# Side-chain changes in a minibinder for a Xanthomonas tetratricopeptide repeat protein

The target, from a Xanthomonas tetratricopeptide repeat protein: MPKELREIRRHVEKRDYQIALDMCDDILSSDPFNDEVLREKSSALVGLGDLKKATQILSDLSDRTNEPADYFDLAGVHIRSSNYPGAISALDALMEVSEREECDYYVSSALFLRAFALIEIGDVGRARSDVVRIPDGMRFWVPGRGLVDVESLRSRSDKRPSFKPS

The starting binder, 86 residues long: RRFRRRFVRTFIRWMLVVVRDFKDFSERLIEVVEEMLESSDIRDDDVDRLIRAIASLRQRDDFDDSDDEARDVMDLFIDLLEEALR

Backbone model:
């Protein structure tokens, strides 16, 4: 199984997504809750553009594992799908488990992505609360958008709507 | 510790996407990233080797002026990888 997993990972990295998916399905047919294979299957599905199936796999997986990495991946697919409410929900869960397990590795990146998603749905108040916790000068890759800097998030979350004289 | 290794793998996978999008990154760097991701266990020596590969690429003079974003991304990668080793 470690040998097969390495081969699957190699195919995902080389963008041989259908081959990777077929290999994952062969293993899952007799080991349907193999977490590592499910993670690779979701990556292959993202590569093939089947974000709906990838999201379902990652949602079921993260509910079962309750691990920050799985919530992080789920949020990434949600952002790629422009499902910002789904991304926010996954990142809320990430933040909760990170605090409980004292795992700080994802916190800045999760705040970055959550602030981005909150701005996209117009919740600038919550976005501002997240942005003040992001280190100055931080940049991060936002799925489907590219490299974004925290100063852009600050500008977008600090805007007040234009005031109409009435 | 287990969160650190999962985080490192997750972050390096995101790096691979970024590196390939820029096309200007060294094939050597891509090979190092791919080798690390194929491993079932990413060790501190592997992370340190990646940091050195990125730093070496960062120092090259053959980037044109449009590569400022790529340099900023490389600085981000180095900073995050060094923090993960602490």
């Amino acid at each position: 199984m470690p040998k097969e997993l390495r081969e699957i990972r190699r195919h995902v990295e080389k963008r041989d997504y259908q081959i990777a998916l077929d290999m994952c399905d062969d293993i899952l047919s007799s080991d349907p809750f193999n977490d590592e294979v499910l993670r690779e299957k979701s990556s292959a599905l993202v590569g093939l553009g089947d974000l709906k199936k990838a999201t379902q796999i990652l949602s079921d997986l993260s509910d079962r594992t309750n691990e920050p990495a799985d919530y992080f991946d789920l949020a990434g697919v949600h952002i790629r799908s422009s499902n910002y409410p789904g991304a926010i929900s996954a990142l809320d869960a990430l933040m909760e488990v990170s605090e409980r397990e004292e795992c700080d590795y994802y916190v800045s990146s999760a705040l970055f992505l959550r602030a981005f998603a909150l701005i996209e749905i117009g919740d600038v108040g919550r976005a501002r609360s997240d942005v003040v916790r992001i280190p100055d000068g931080m940049r991060f890759w936002v799925p489907g958008r590219g490299l974004v800097d925290v100063e852009s998030l600050r500008s977008r979350s600090d805007k007040r709507p234009s005031f109409k004289p009435s | 510790r287990r969160f650190r290794r999962r985080f490192v793998r997750t972050f390096i996978r995101w790096m691979l996407v970024v590196v390939r999008d820029f096309k200007d990154f060294s094939e050597r760097l891509i090979e190092v990233v791919e080798e690390m991701l194929e491993s079932s266990d990413i060790r501190d020596d592997d992370v340190d080797r990646l940091i050195r590969a990125i730093a070496s690429l960062r120092q090259r003079d053959d980037f044109d002026d449009s590569d400022d974003e790529a340099r900023d991304v490389m600085d981000l990668f180095i900073d995050l990888l060094e923090e993960a080793l602490r």

The binder's first helix lay across a largely helical site. Target Phe72, Tyr105, Tyr106, Phe140 and Trp141 offered aromatic surfaces, while target Arg9, Arg10, Glu13, Lys14 and Glu40 presented mixed charges. The binder's second helix reached the charged region, and its fourth helix met the target's strands.

Every complex described here was a computed model, and every outcome a prediction rather than a measurement. Each variant was compared with its parent, the best design so far, and its changes were carried forward only if it ranked higher. Residues belong to the binder unless assigned to the target.

## 1. p.Leu37Asn/p.Glu69Trp

Leu37, in helix 2, rested against target Glu13, and Glu69, in helix 4, against target Leu147. The double change was predicted to spare affinity for the target. Asn37 hydrogen-bonded to target Glu13, but Trp69 found no lasting partner and Arg13 lost its salt bridge to target Glu40. Gains and losses may have cancelled.

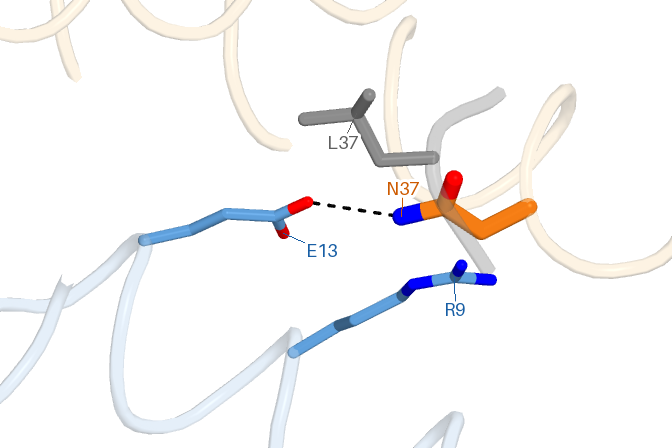
The p.Leu37Asn change, with the old binder overlaid on the new pose, the old side chain gray, the new one orange, and target Arg9 and Glu13 blue. In every panel, a dashed line is a polar contact in that particular model; the text counts only contacts that most of the models share.

## 2. p.Arg9Tyr/p.Leu16Arg

In helix 1, binder Arg9 sat near the like-charged target Arg9, and Leu16 touched target Glu13. No effect on affinity was expected from this pair. Tyr9 hydrogen-bonded to target Arg9 and Glu40. Arg16 formed a salt bridge with target Glu40 but also approached target Arg9, so the repulsion may simply have moved.

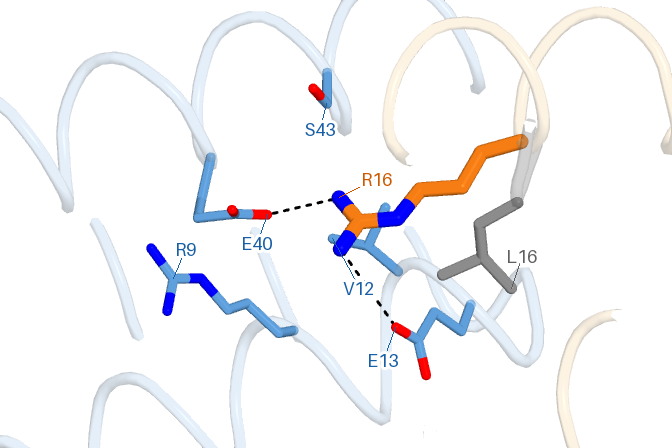
The p.Leu16Arg change near target Arg9, Glu13 and Glu40, with the old binder overlaid on the new pose.

## 3. p.Arg6His

Arg6, in helix 1, formed salt bridges with target Glu67 and Asp70 while lying against target Arg39 and Ala69. With histidine, the parent's predicted affinity was retained. His6 kept only the contact with target Ala69. Relief from the positive charge of target Arg39 perhaps offset the lost salt bridges.

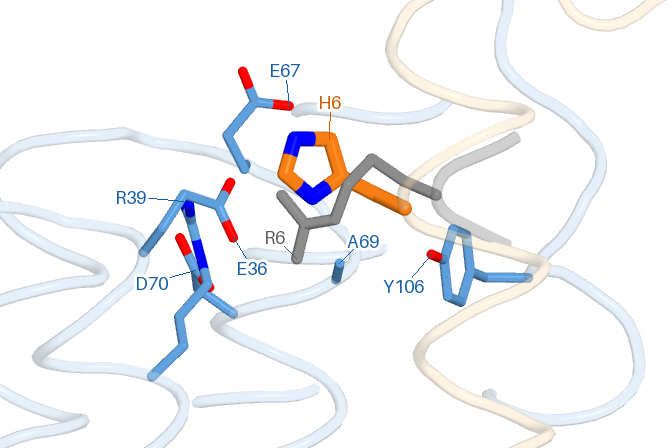
The p.Arg6His change among target Arg39, Glu67, Ala69 and Asp70.

## 4. p.Glu34Lys/p.Ser40Trp

Glu34, in helix 2, formed a salt bridge with target Lys14, and the loop residue Ser40 grazed target Arg9. Placed in the parent, these changes shifted modelled binding unfavorably. Lys34 lay against target Glu13, and Trp40 made no more contact than serine had. The broken salt bridge was a plausible cause, although neither change was tested alone.

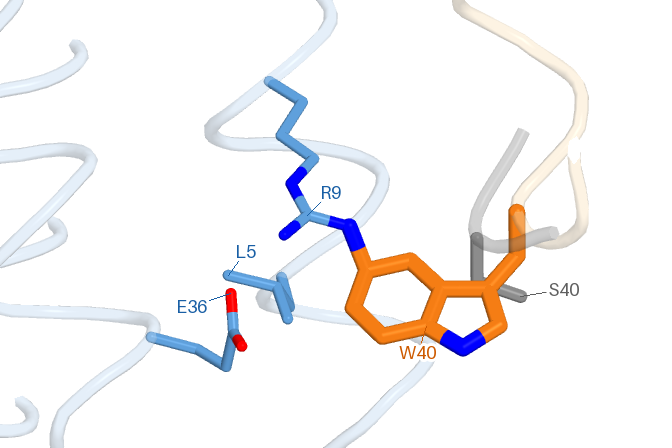
The p.Ser40Trp change near target Leu5, Arg9 and Glu36.

## 5. p.Phe7Pro/p.Asp21Trp

Phe7, in helix 1, nestled against target Tyr105 and Tyr106, with a backbone hydrogen bond to the latter. Asp21, in a loop, only brushed target Arg15. The pair made predicted binding weaker. The variant could not be placed reliably on the target, so its contacts were unknown. Proline lacks both an aromatic ring and a backbone amide hydrogen, and may have disturbed packing and helix alike.

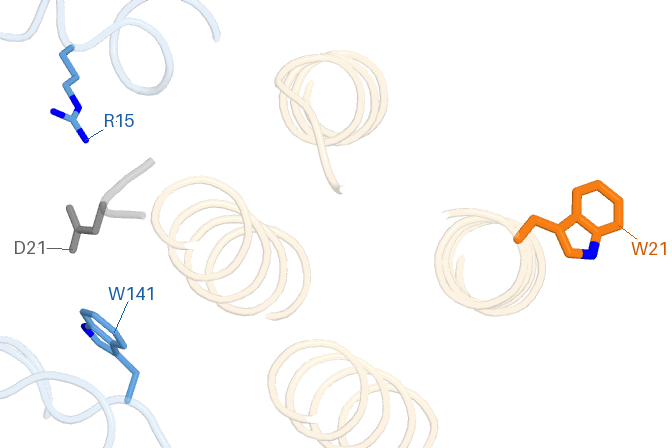
The p.Asp21Trp change near target Arg15 and Trp141, with the variant overlaid on the parent's pose.

## 6. p.Phe3Tyr/p.Glu69Gln

Phe3, early in helix 1, contacted target Pro68, Glu101, Cys103 and Tyr105, while Glu69 touched target Leu147. As far as computed binding went, the changes were neutral. Tyr3 kept most of the ring's packing and hydrogen-bonded to target Glu101, whereas Gln69 made no stable contact. A small gain may have balanced a small loss.

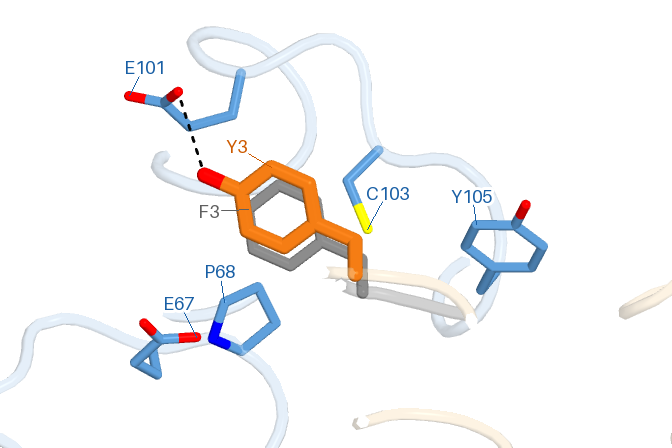
The p.Phe3Tyr change beside target Pro68, Glu101, Cys103 and Tyr105.

## 7. p.Phe7Gln/p.Leu76Asp

Phe7 lay against target Tyr105 and Tyr106, and Leu76, in helix 4, against target Arg139 and Phe140. The double change severely compromised predicted affinity, and no dependable bound arrangement emerged. Putting polar groups against aromatic surfaces probably removed hydrophobic packing, but the damage could not be divided between the changes.

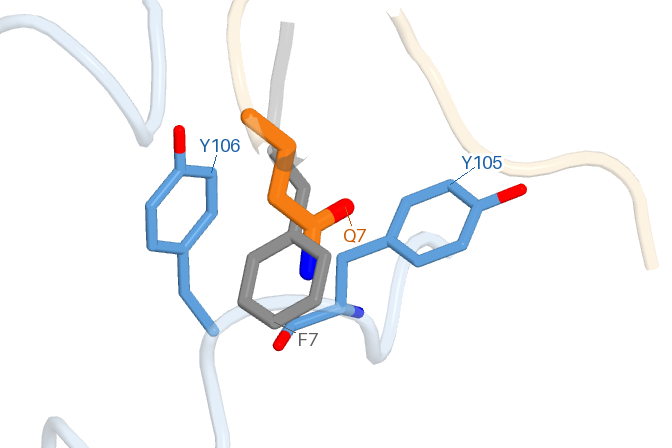
The p.Phe7Gln change beside target Tyr105 and Tyr106.

## 8. p.Phe7Met/p.Glu34Lys

In the parent, Phe7 engaged target Tyr105 and Tyr106, and Glu34 paired with target Lys14. The expected effect on affinity was detrimental. Met7 preserved the phenylalanine's contacts, while Lys34 brought a positive charge close to target Lys14. Both variants containing Lys34 had fared worse, which suggested that the charge reversal was costly without clearing methionine.

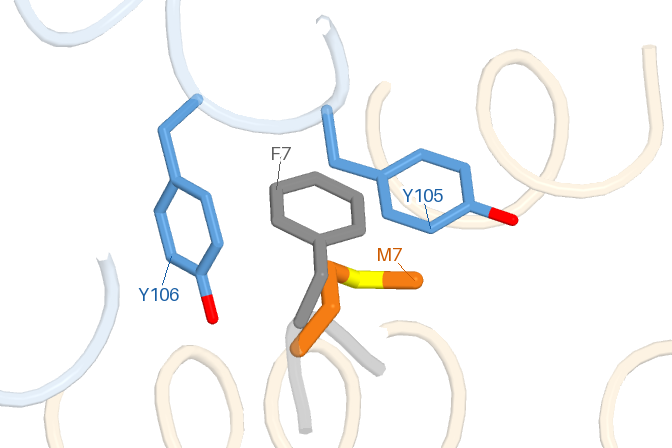
The p.Phe7Met change beside target Tyr105 and Tyr106.

## 9. p.Arg4Gln

Arg4, in helix 1, leaned on target Tyr105. With glutamine, predicted affinity improved over the parent, and this variant became the new parent. Gln4 kept the same contact, while Thr10 now met target Tyr106. Arg20 moved away from the like-charged target Lys14, though it lost a hydrogen bond to the backbone of target Glu13. The local contact did not explain the gain; less charge crowding in this arginine-rich segment may have helped.

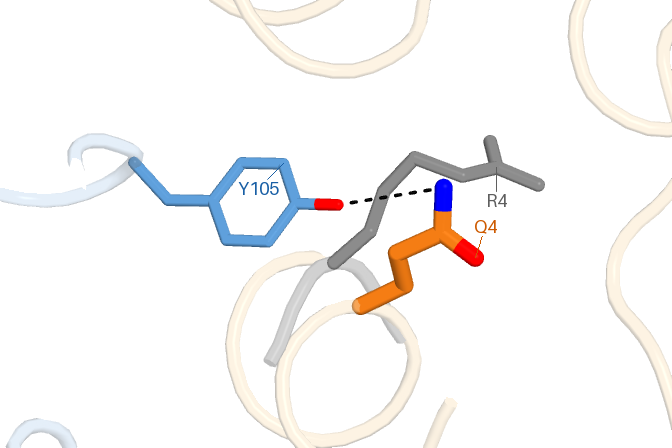
The p.Arg4Gln change beside target Tyr105.

## 10. p.Ile12Leu

Ile12, in helix 1, had no persistent contact with the target. Leucine, when placed in the parent, left modelled binding where it was. Leu12 also stayed off the interface, which probably explained why a similar hydrophobic side chain was tolerated.

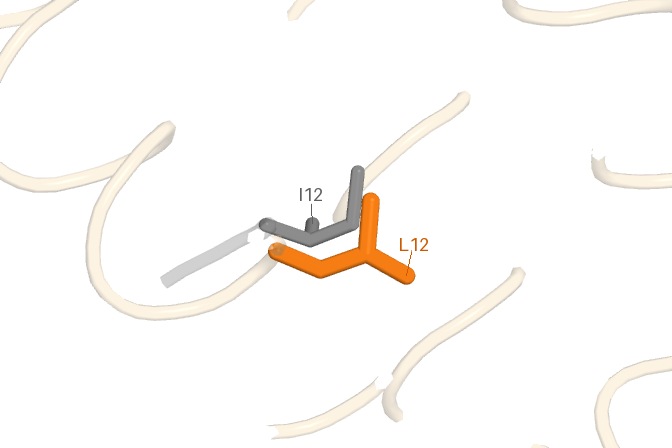
The p.Ile12Leu change, with no target residue near enough to be drawn.

## 11. p.Glu38Arg

In this parent, Glu38 of helix 2 formed a salt bridge with target Arg6. The change made predicted binding much weaker. Arg38 instead touched target Arg10 and paired with target Glu13, while Phe11 lost its packing against target Phe72, Tyr106 and Ser109. The acid may have helped position the whole binder, so that a different salt bridge was no substitute.

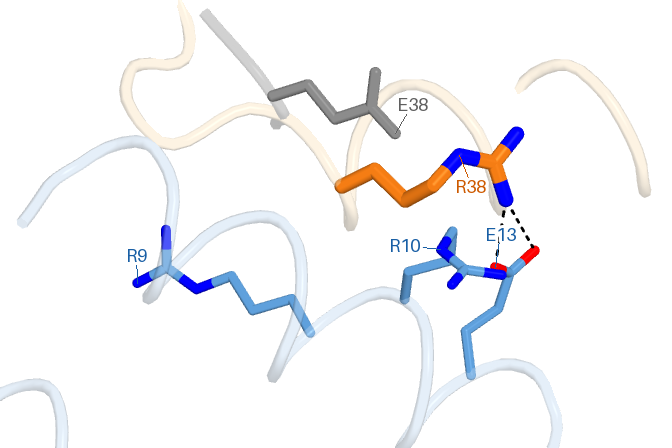
The p.Glu38Arg change near target Arg9, Arg10 and Glu13, with the old binder overlaid on the new pose.

## 12. p.Glu69Ala

Glu69 now both touched target Leu147 and hydrogen-bonded to its backbone. For computed binding, the change was detrimental. Ala69 made no lasting contact, although Asp72 moved against target Leu147. Loss of the hydrogen bond was a likely reason. The starting design lacked that bond, which might explain why the earlier pairs containing Trp69 or Gln69 were tolerated.

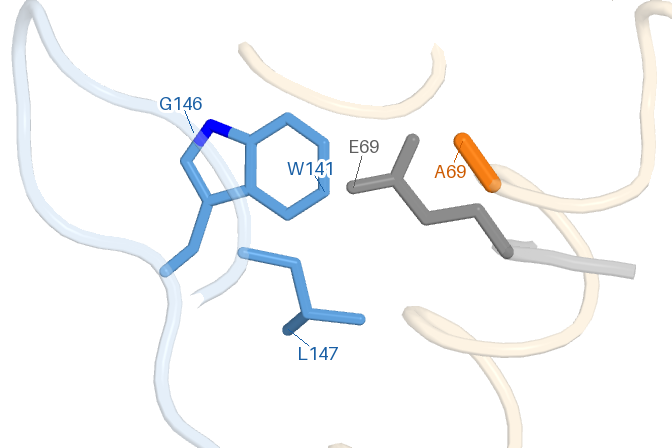
The p.Glu69Ala change near target Trp141, Gly146 and Leu147.

## 13. p.Phe7Leu/p.Ser39Asp

Phe7 still spanned target Tyr105 and Tyr106, whereas the loop residue Ser39 had no regular partner. The pair compromised predicted affinity. Leu7 held on to target Tyr106 but not Tyr105, Asp39 stayed unengaged, and Phe3, Thr10 and Phe11 each lost some packing. The smaller leucine probably filled this region less well, though a contribution from Asp39 could not be excluded.

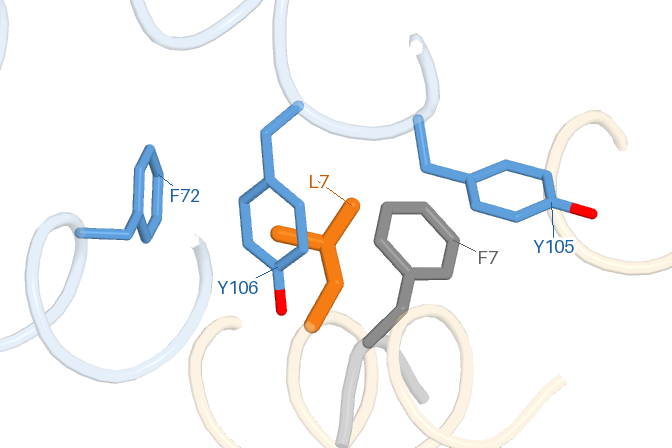
The p.Phe7Leu change among target Phe72, Tyr105 and Tyr106.

## 14. p.Val17Gln/p.Val18Ala

Late in helix 1, Val17 skimmed target Arg15 and Trp141, and Val18 rested on target Trp141. The predicted effect on affinity was beneficial, and both changes passed into the parent. Gln17 and Ala18 each contacted target Trp141, and Gln17 hydrogen-bonded to target Arg80. Glutamine's longer reach may have helped, as may replacing β-branched valines with residues better suited to a helix; the contributions were not separated.

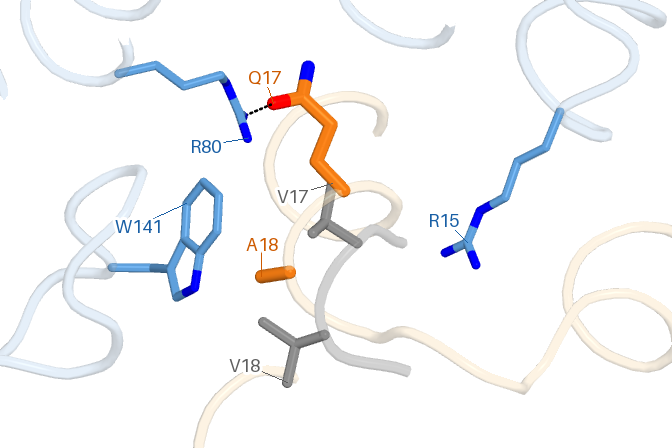
The p.Val17Gln/p.Val18Ala changes near target Arg15, Arg80 and Trp141.

## 15. p.Arg6Gly/p.Arg13Phe

Arg6 paired with target Glu67 and Asp70 but lay near target Arg39. Likewise, Arg13, midway along helix 1, paired with target Glu13 and Glu40 but lay near target Arg9. Modelled affinity improved greatly over the parent, and both changes were kept.

Phe13 settled against target Val12, Ser43 and Val46, while Gly6 scarcely reached the target. Binder Arg9 left target Arg9 for a salt bridge with target Glu40 and a hydrogen bond to the backbone of target Arg39. Gln17 lost its bond to target Arg80. New hydrophobic packing and reduced repulsion probably outweighed the losses, but neither change could be credited alone.

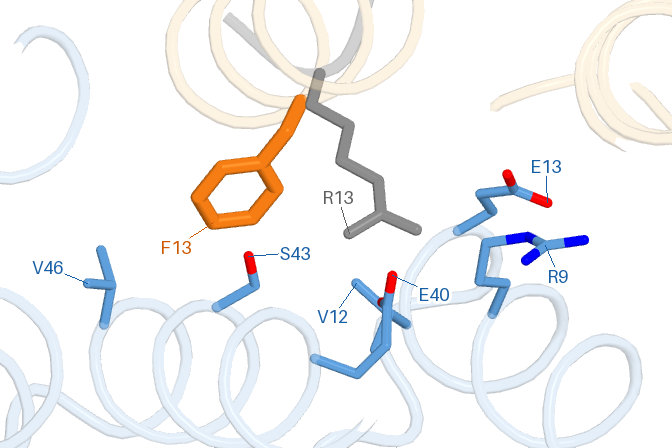
The p.Arg13Phe change among target Val12, Glu13, Glu40, Ser43 and Val46.

## 16. p.Glu27Gly/p.Ile30Val

In helix 2, Glu27 formed salt bridges with target Arg10 and Lys14, and Ile30 touched target Arg10 and Glu13. Introduced into the parent, the pair shifted predicted binding sharply for the worse. Gly27 had no stable partner, Val30 reached only target Glu13, and Leu16, Lys23 and Asp24 lost contacts with target Arg15. Lost charge pairing, reduced packing and glycine's flexibility could all have contributed.

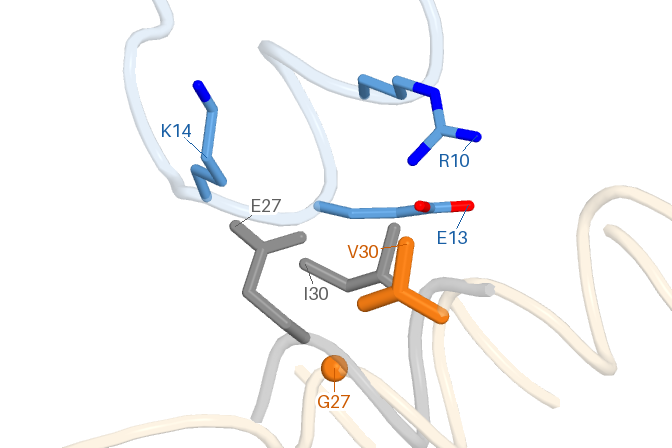
The p.Glu27Gly/p.Ile30Val changes beside target Arg10, Glu13 and Lys14.

## 17. p.Ile30Trp/p.Glu38Trp

Ile30 lay against target Arg10 and Glu13, and Glu38 formed a salt bridge with target Arg6. Together, the changes made computed binding far weaker. Trp30 touched only target Glu13, and Trp38 met target Pro2 and Arg6 without a charge to offer. Phe11 again lost packing, this time with target Ser109 and Phe140. The resemblance to p.Glu38Arg suggested that the missing acid mattered, although bulk at position 30 may also have hurt.

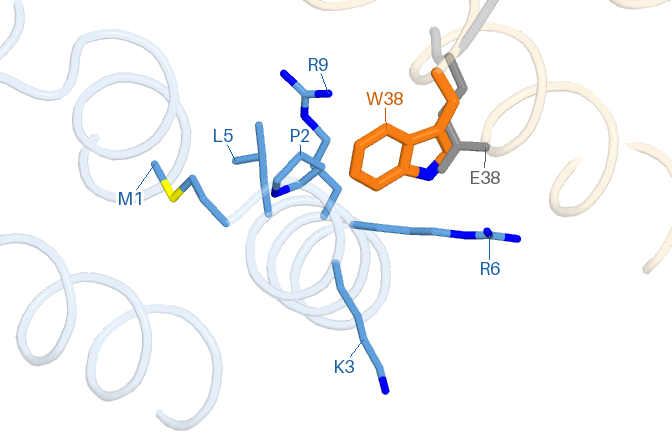
The p.Glu38Trp change near target Pro2, Leu5, Arg6 and Arg9.

## The final design and what the target favors

The best design was variant 15, carrying p.Arg4Gln/p.Arg6Gly/p.Arg13Phe/p.Val17Gln/p.Val18Ala. It was predicted to bind far better than the starting design, and its interface was modelled with confidence.

Its sequence: RRFQRGFVRTFIFWMLQAVRDFKDFSERLIEVVEEMLESSDIRDDDVDRLIRAIASLRQRDDFDDSDDEARDVMDLFIDLLEEALR

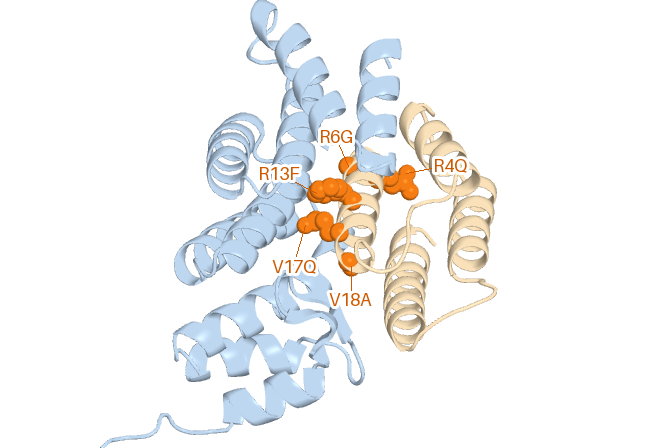
The whole final complex, with the target pale blue, the binder pale orange and the side chains that differ from the start shown as orange spheres.

The predictions favored an aromatic face on helix 1. Phe3 and Phe7 covered the region around target Tyr105, Phe11 and Trp14 met target Phe72 and Phe140, and Phe13 lay against target Val12 and Val46. Every variant lacking Phe7 fared worse, although each carried a second change. Glutamine was preferred to arginine at position 4, while Gly6 with Phe13, and Gln17 with Ala18, were favored as pairs. Binder Arg9 supplied a positive charge for target Glu40 and Asp73.

On helix 2, the models favored acids at positions 27, 34 and 38 facing the target's arginines and lysine, with isoleucine at position 30. The evidence was most direct for Glu38. On helix 4, they favored glutamate over alanine at position 69 and retained the hydrophobic Leu76 against target Arg139 and Phe140.

The predictions argued against reversing or removing the helix 2 acids, and against smaller or polar replacements for Phe7. They also gave no reward for bulk alone: no variant that added a tryptophan improved on its parent.